Interviewer: The target is UPF0235 protein DRJ52_04090, from a Thermoprotei archaeon.

Target sequence: MANYLIEDRDGVFLKVMVKSRAKANRIVGVEGDYLVVEIAAPPTAGRANTELLKFLRKELGVSQIAIIRGMRSRDKILFLRDADPAKVREAIEKILGESS

Starting binder sequence: MNFLKFMKPESREEYIELAKEFANDYRGYKRKLENDSGKLTEEQKKQIRFLMYVAKEQYREVKRALQ

Folding the sequences together gives this model.
Amino acid sequence: MANYLIEDRDGVFLKVMVKSRAKANRIVGVEGDYLVVEIAAPPTAGRANTELLKFLRKELGVSQIAIIRGMRSRDKILFLRDADPAKVREAIEKILGESS
Amino acid sequence: MNFLKFMKPESREEYIELAKEFANDYRGYKRKLENDSGKLTEEQKKQIRFLMYVAKEQYREVKRALQ
């Protein structure tokens, strides 16, 4: 079972694999324990990271997201402050083509 | 908060490099807030302050592990 979402008392941790230089921002699928996210930005000078956080804040309906691991790697751990794990999981599963 | 559980340094040198990275991240976010405050919305400032908080906590966790 894919283990990309880790619940915490203070929010949610997401394991994300970023594919930069994509044609559009989208949540694409799961590879191993990582949620695969395509980002329409180059990986340089923090551009892909900035776009990733902006995209996920809107897509998942959360206000504060930080990269806590993998700032310079495509394999990242994100912290979603005060996020409800059930709502985040539901949003991701709906995007990936699973419905209630 | 325990961010260190997602960092798997295997040597003292790796801990030191992480501390340098987090300190640099903190300073970069602080400079952004100071230099661009007139250009930032309140929501943008809130996000940057959160990034500073995370970098500072990660730095503290690494420093404690080095003691």

Designer: All structures and effects on binding are computed rather than measured, with each verdict reflecting how a structure prediction model rates the interface.

Interviewer: The first step is Met7Ala, in the binder's N-terminal loop. What happens?

Designer: It scores about the same, so Met7 stays. Methionine rests against target Arg69, while alanine makes a backbone hydrogen bond to it, and binder Phe6 loses its own. The long side chain seems dispensable here.

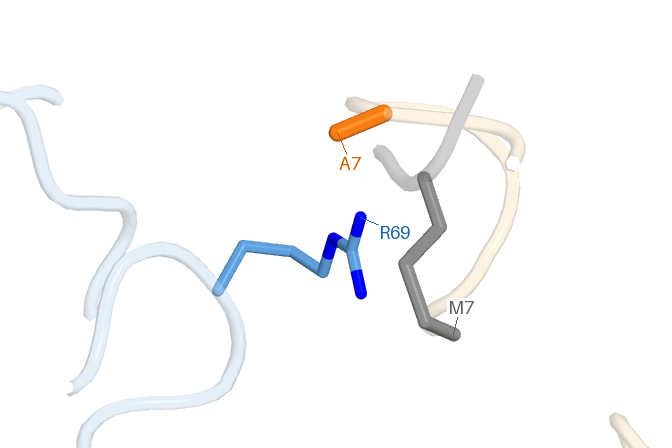
Met7Ala beside target Arg69, with the old side chain gray, the new one orange and the target blue. Dashes in these pictures mark polar contacts in a single prediction; only those that persist from model to model count as bonds in the text.

Interviewer: What about Phe6His, next door?

Designer: Predicted binding is essentially unchanged, and Phe6 remains. Histidine keeps contact with target Phe13 but gives up Ile6, Ile68 and Ile77. Binder Met7 takes over the Ile77 contact and the backbone bond to target Arg69, which may compensate.

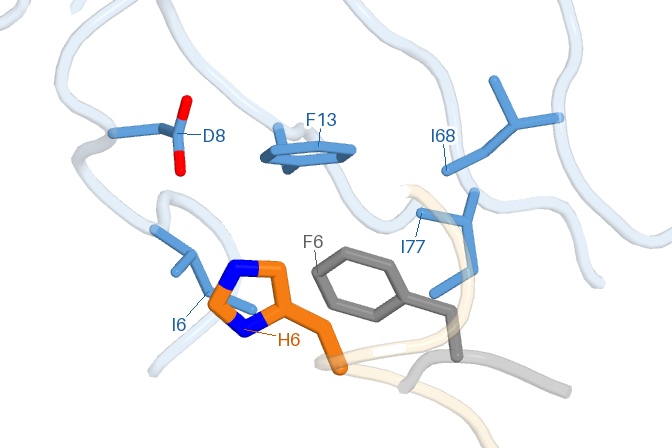
Phe6His with target Ile6, Asp8, Phe13, Ile68 and Ile77.

Interviewer: How does Phe22His/Gln58Ile fare, with a replacement in each helix?

Designer: The pair is predicted to improve binding and enters the working design. Previously, binder Gln58 hydrogen-bonds to the backbone of target Ile68, which Phe22 only grazes. Now His22 supplies that bond from the first helix, and both it and Ile58 lie against Ile68. Swapping the polar and nonpolar roles may fit this strand better, though neither replacement can be credited alone.

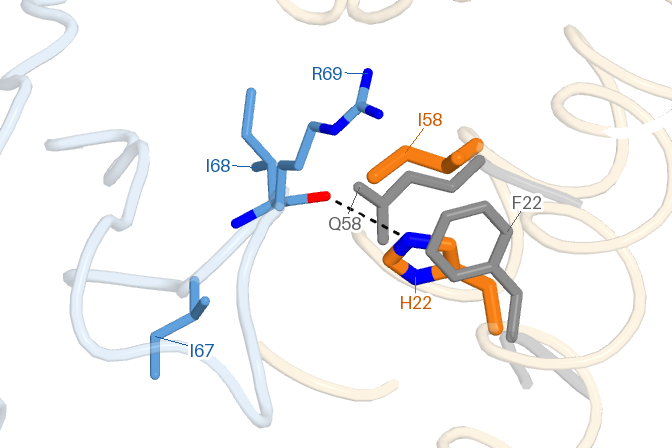
Phe22His/Gln58Ile with target Ile67, Ile68 and Arg69.

Interviewer: And Gly28Lys, in the first helix?

Designer: It scores level with the working design and is set aside. Neither residue makes lasting contact with the target, so the added charge apparently finds no partner.

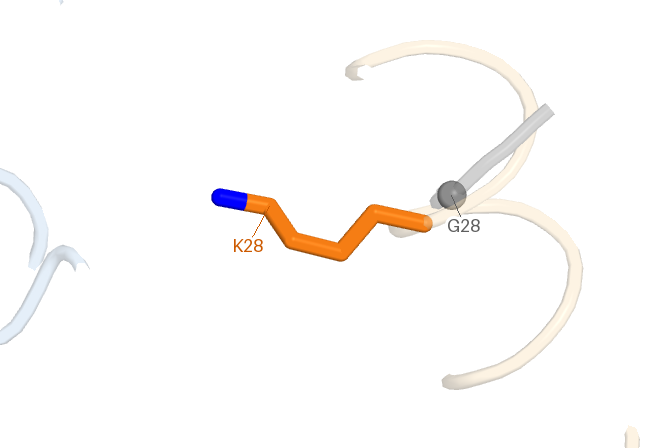
Gly28Lys, with no target residue near enough to draw.

Interviewer: What does Gln47Asn do in the second helix?

Designer: Little change in affinity is expected, so Gln47 stays. The shorter amide still meets target Arg57 but loses the hydrogen bond to the Ile65 backbone, suggesting that this bond contributes little.

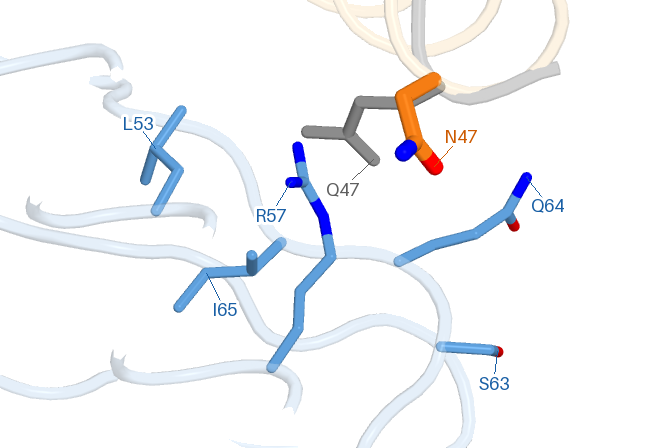
Gln47Asn with target Arg57, Ile65 and nearby residues.

Interviewer: Back in the loop, how does Phe6Tyr compare?

Designer: It is superior by the score and is carried forward. Tyrosine keeps the ring's contacts with target Ile6, Asp8 and Phe13 and adds a hydrogen bond to Asp8. A hydroxyl is a natural partner for an acidic residue, which plausibly explains the gain.

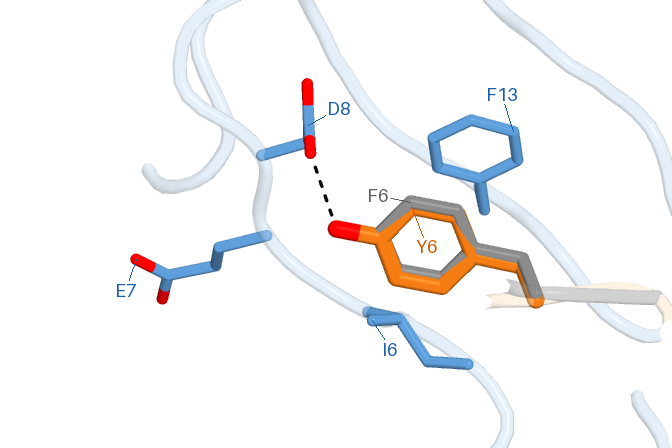
Phe6Tyr with target Ile6, Glu7, Asp8 and Phe13.

Interviewer: What comes of Asp25Gln, in the first helix?

Designer: This replacement is expected to enhance affinity, and the working design adopts it. Both residues lean on target Met71, so the contacts don't explain the difference. A neutral amide may be easier to place beside methionine than a charged carboxylate.

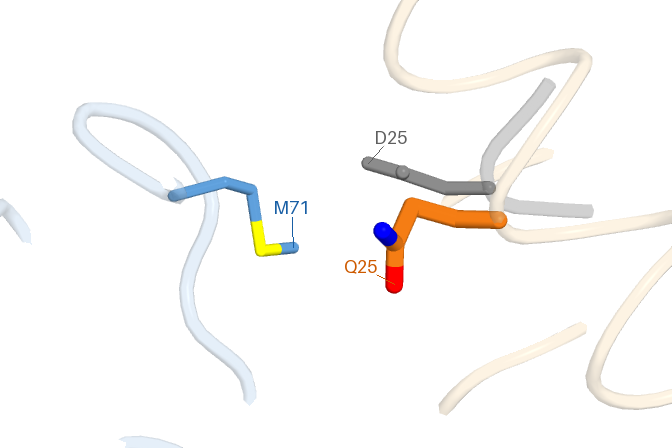
Asp25Gln beside target Met71.

Interviewer: And Lys8Pro, in the loop?

Designer: Proline scores above lysine and is kept. Either one only brushes target Arg69, but the neighbors shift. Binder Lys5 gains a salt bridge to target Asp8, Met7 moves its side chain from target Ile68 and Arg69 to Lys15 and Ile77, and Phe3 leaves target Phe13. Proline restricts the backbone, so it may favor a useful loop shape.

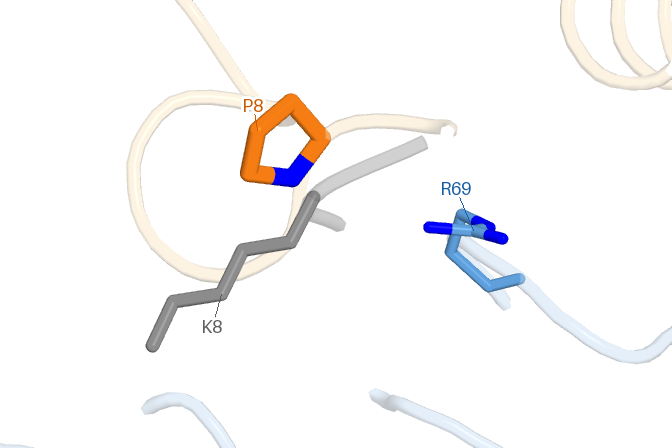
Lys8Pro beside target Arg69.

Interviewer: The next step is Met7Ala/Gly28Lys/Leu51Ile, spanning the loop and both helices. What is the verdict?

Designer: Together they are expected to help, and all three join the working design. Ala7 keeps the backbone bond to target Arg69 but sheds methionine's contacts with Ile6, Lys15 and Ile77. Lys28 skims target Ala45, Gly46 and Thr50. Where Leu51 sits against target Ala66, Ile51 lies loosely near Leu53, Ile65 and Ala66.

Binder Glu14 also gains a salt bridge to target Arg69. The first two replacements are neutral alone in earlier designs, but the surroundings have changed, so the credit cannot simply go to Ile51.

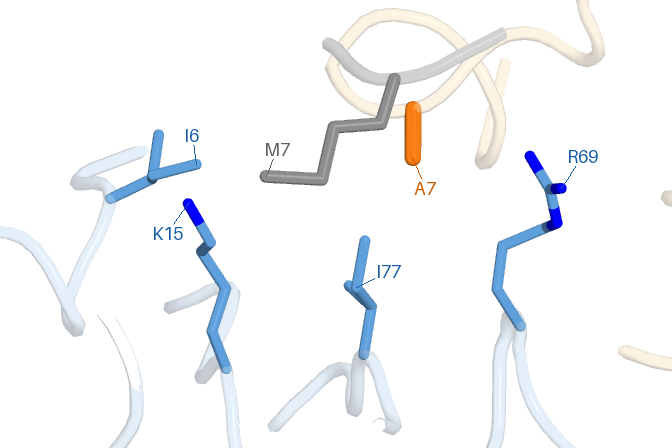
Met7Ala with target Ile6, Lys15, Arg69 and Ile77.

Interviewer: What about Ala7Thr/Glu14Gln, in the loop and first helix?

Designer: The score hardly moves, and neither is adopted. Thr7 holds the backbone bond and reaches target Ile77, while uncharged Gln14 gives up the salt bridge to target Arg69. Either that bridge matters little or the changes offset each other.

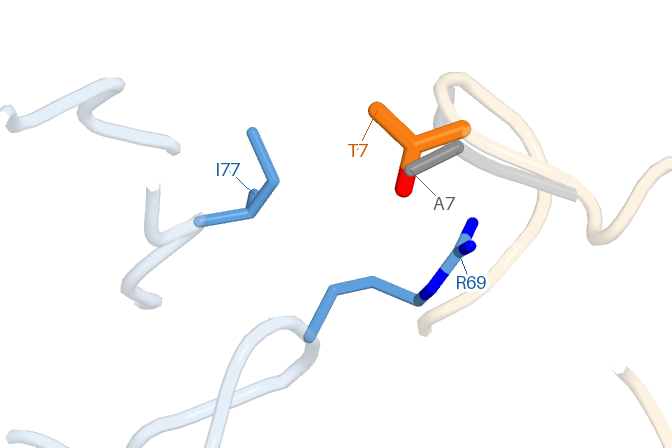
Ala7Thr with target Arg69 and Ile77.

Interviewer: How does Phe50Ser do, in the second helix?

Designer: It is predicted to impair binding, so Phe50 stays. The ring spreads across target Gln64, Ile65, Ala66, Phe79 and Arg81, whereas serine reaches only Gln64. A small polar group probably leaves this strand surface poorly covered, even with binder Tyr53 now meeting Arg81.

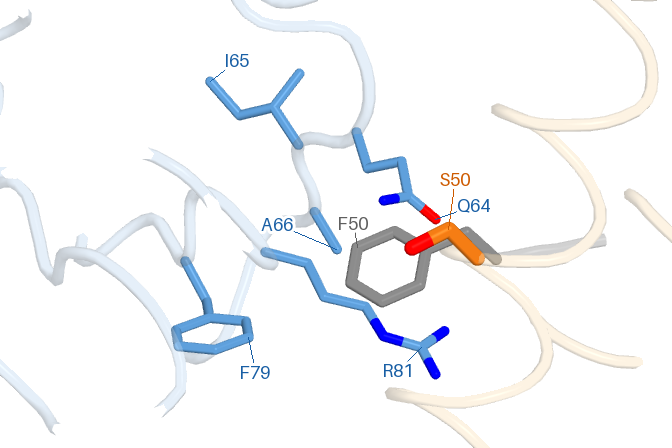
Phe50Ser with target Gln64, Ile65, Ala66, Phe79 and Arg81.

Interviewer: And Phe50Val?

Designer: Valine scores below phenylalanine too and is dropped. It touches target Gln64 and Arg81 but misses Ile65, Ala66 and Phe79. Being nonpolar seems insufficient without the ring's breadth and reach.

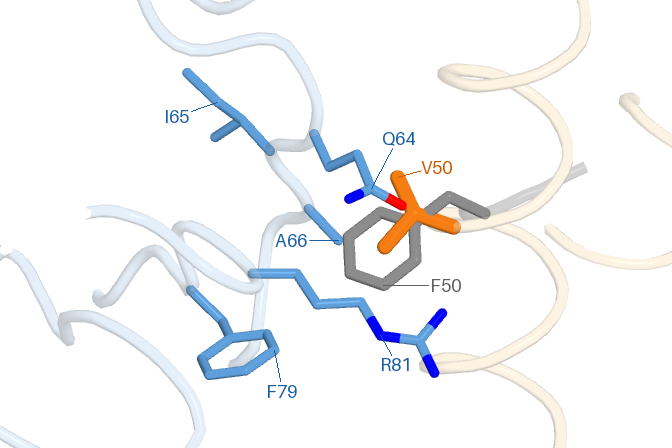
Phe50Val with target Gln64, Ile65, Ala66, Phe79 and Arg81.

Interviewer: What happens with Ala7Ile/Glu21Leu/Gln25Trp, in the loop and first helix?

Designer: The combination is expected to reduce affinity and is not kept. Ile7 adds contact with target Lys15 and Ile77. Leu21 and Trp25 stay on target Met71 and extend to Arg72 and Asn49, respectively, while binder Glu14 loses its salt bridge. The added bulk may disturb the fit, but no single replacement can be blamed.

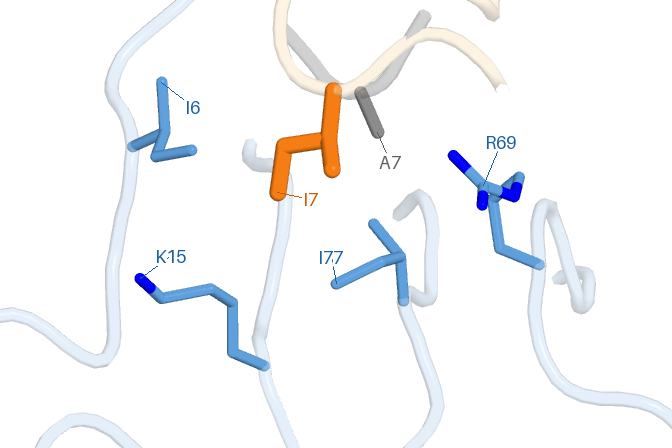
Ala7Ile with target Ile6, Lys15, Arg69 and Ile77.

Interviewer: How about Ala7Leu/Gln25Tyr/Lys28Phe, in the same regions?

Designer: It is inferior by the score, so the working design stands. Leu7 reaches target Ile6, Lys15 and Ile77, Tyr25 keeps glutamine's contact with target Met71, and Phe28 loses lysine's faint contacts. The salt bridge from binder Glu14 disappears again, although its loss is tolerated in Ala7Thr/Glu14Gln. The contacts leave the cause unsettled.

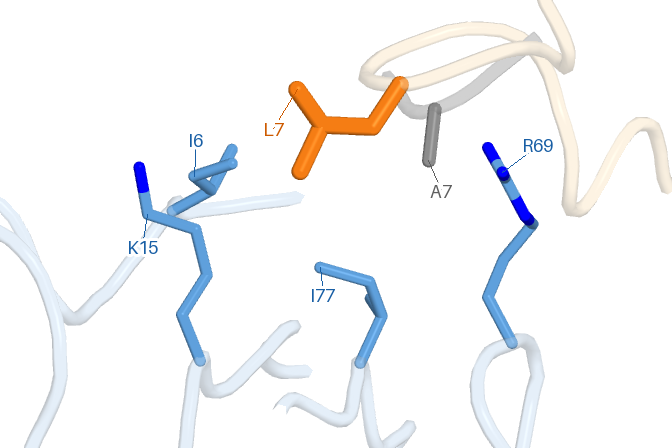
Ala7Leu with target Ile6, Lys15, Arg69 and Ile77.

Interviewer: What does His22Arg do in the first helix?

Designer: Predicted affinity is much the same, and His22 remains. Arginine keeps the bond to the target's Ile68 backbone and the Met71 contact, and adds a bond to the Ile67 backbone. That may be offset by lost packing against Ile68 and a lost salt bridge between binder Glu17 and target Arg72.

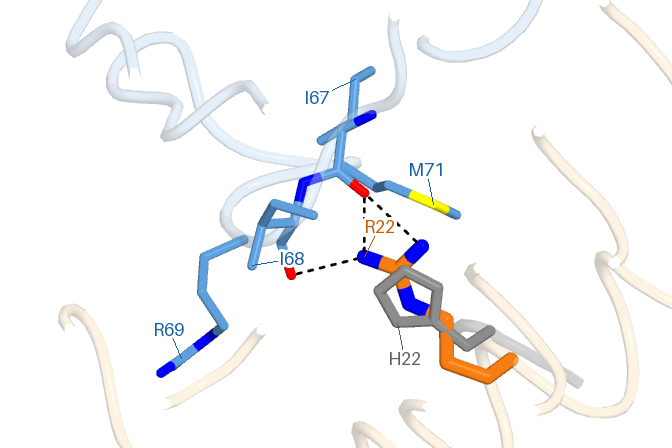
His22Arg with target Ile67, Ile68, Arg69 and Met71.

Interviewer: And Tyr6His, in the loop?

Designer: The two score alike, so Tyr6 stays. Histidine lies less snugly against target Asp8 but still hydrogen-bonds to it and touches Ile6 and Phe13. Either polar ring appears to serve here. The earlier histidine at this position lacks that bond, which may be why it only matches phenylalanine.

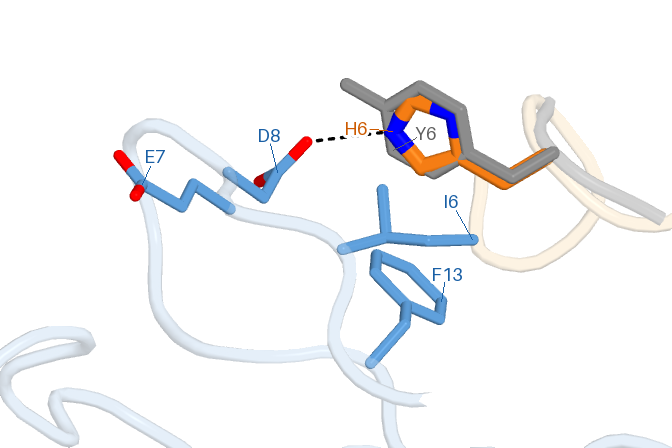
Tyr6His with target Ile6, Glu7, Asp8 and Phe13.

Interviewer: What is the call on Ala7Glu/Gln25Trp?

Designer: This pair is expected to hurt and is left out. Glu7 gains a salt bridge to target Lys15 and contact with Ile77, and Trp25 adds target Asn49 to its Met71 contact. However, binder Glu14 and Glu17 lose their bridges to target Arg69 and Arg72. Each variant with an aromatic residue at binder position 25 scores lower, but each also enlarges residue 7, so the effects cannot be separated.

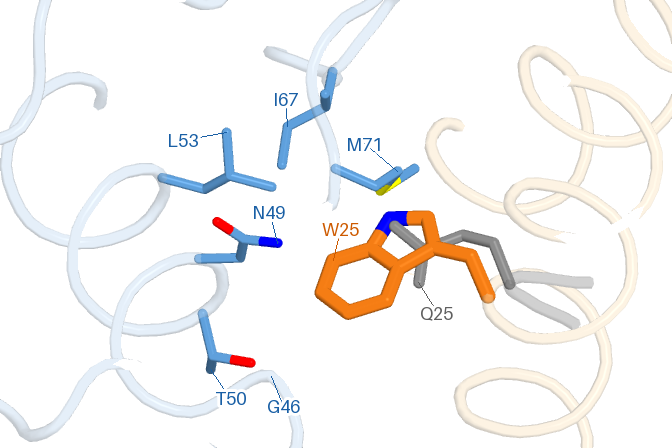
Gln25Trp with target Asn49, Met71 and nearby residues.

Interviewer: How does Ile51Phe compare, in the second helix?

Designer: It scores below the working design, which keeps Ile51. Phenylalanine presses on target Leu53 and Ala66, where isoleucine sits lightly. Binder Lys46 loses its backbone bond to target Gln64, and Gln47 switches its bond from the target's Ile65 backbone to Ser63. Those bonds are lost harmlessly in other steps, so they may just signal that the ring nudges the helix out of place.

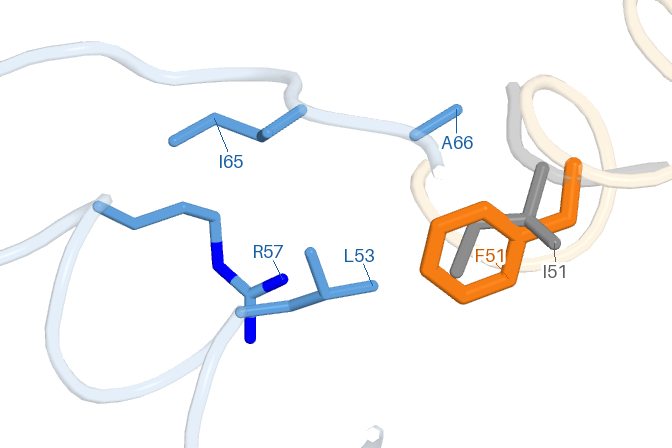
Ile51Phe with target Leu53, Arg57, Ile65 and Ala66.

Interviewer: Which design is best overall?

Designer: The one carrying Phe6Tyr/Met7Ala/Lys8Pro/Phe22His/Asp25Gln/Gly28Lys/Leu51Ile/Gln58Ile. It scores far above the start, and its interface is predicted with confidence.

Final binder sequence: MNFLKYAPPESREEYIELAKEHANQYRKYKRKLENDSGKLTEEQKKQIRFIMYVAKEIYREVKRALQ

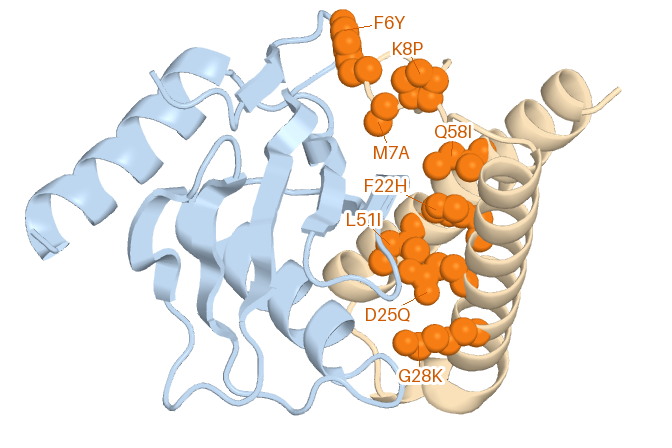
The final complex, with the target pale blue, the binder pale orange and side chains that differ from the start as orange spheres.

Interviewer: So what does this target want from a binder?

Designer: The predictions favor nonpolar cover for its strands, together with hydrogen bonds to their backbone. The clearest preference is a broad aromatic ring at binder position 50, over target Ile65, Ala66 and Phe79. Around target Ile68, they favor a hydrogen-bond donor at binder position 22, histidine or arginine, paired with isoleucine at 58. Beside target Met71, glutamine is preferred to aspartate at binder position 25.

In the binder's loop, they favor proline at 8 and a polar ring at 6 that can touch target Ile6 and Phe13 while bonding to Asp8. Alanine suffices at binder position 7, where the bond to target Arg69 needs no long side chain.

The predictions argue against shrinking binder residue 50, putting phenylalanine at 51, or combining an aromatic residue at 25 with a larger one at 7. Those last two changes add contacts yet lower predicted binding, so fit appears to matter more than touching more of the target.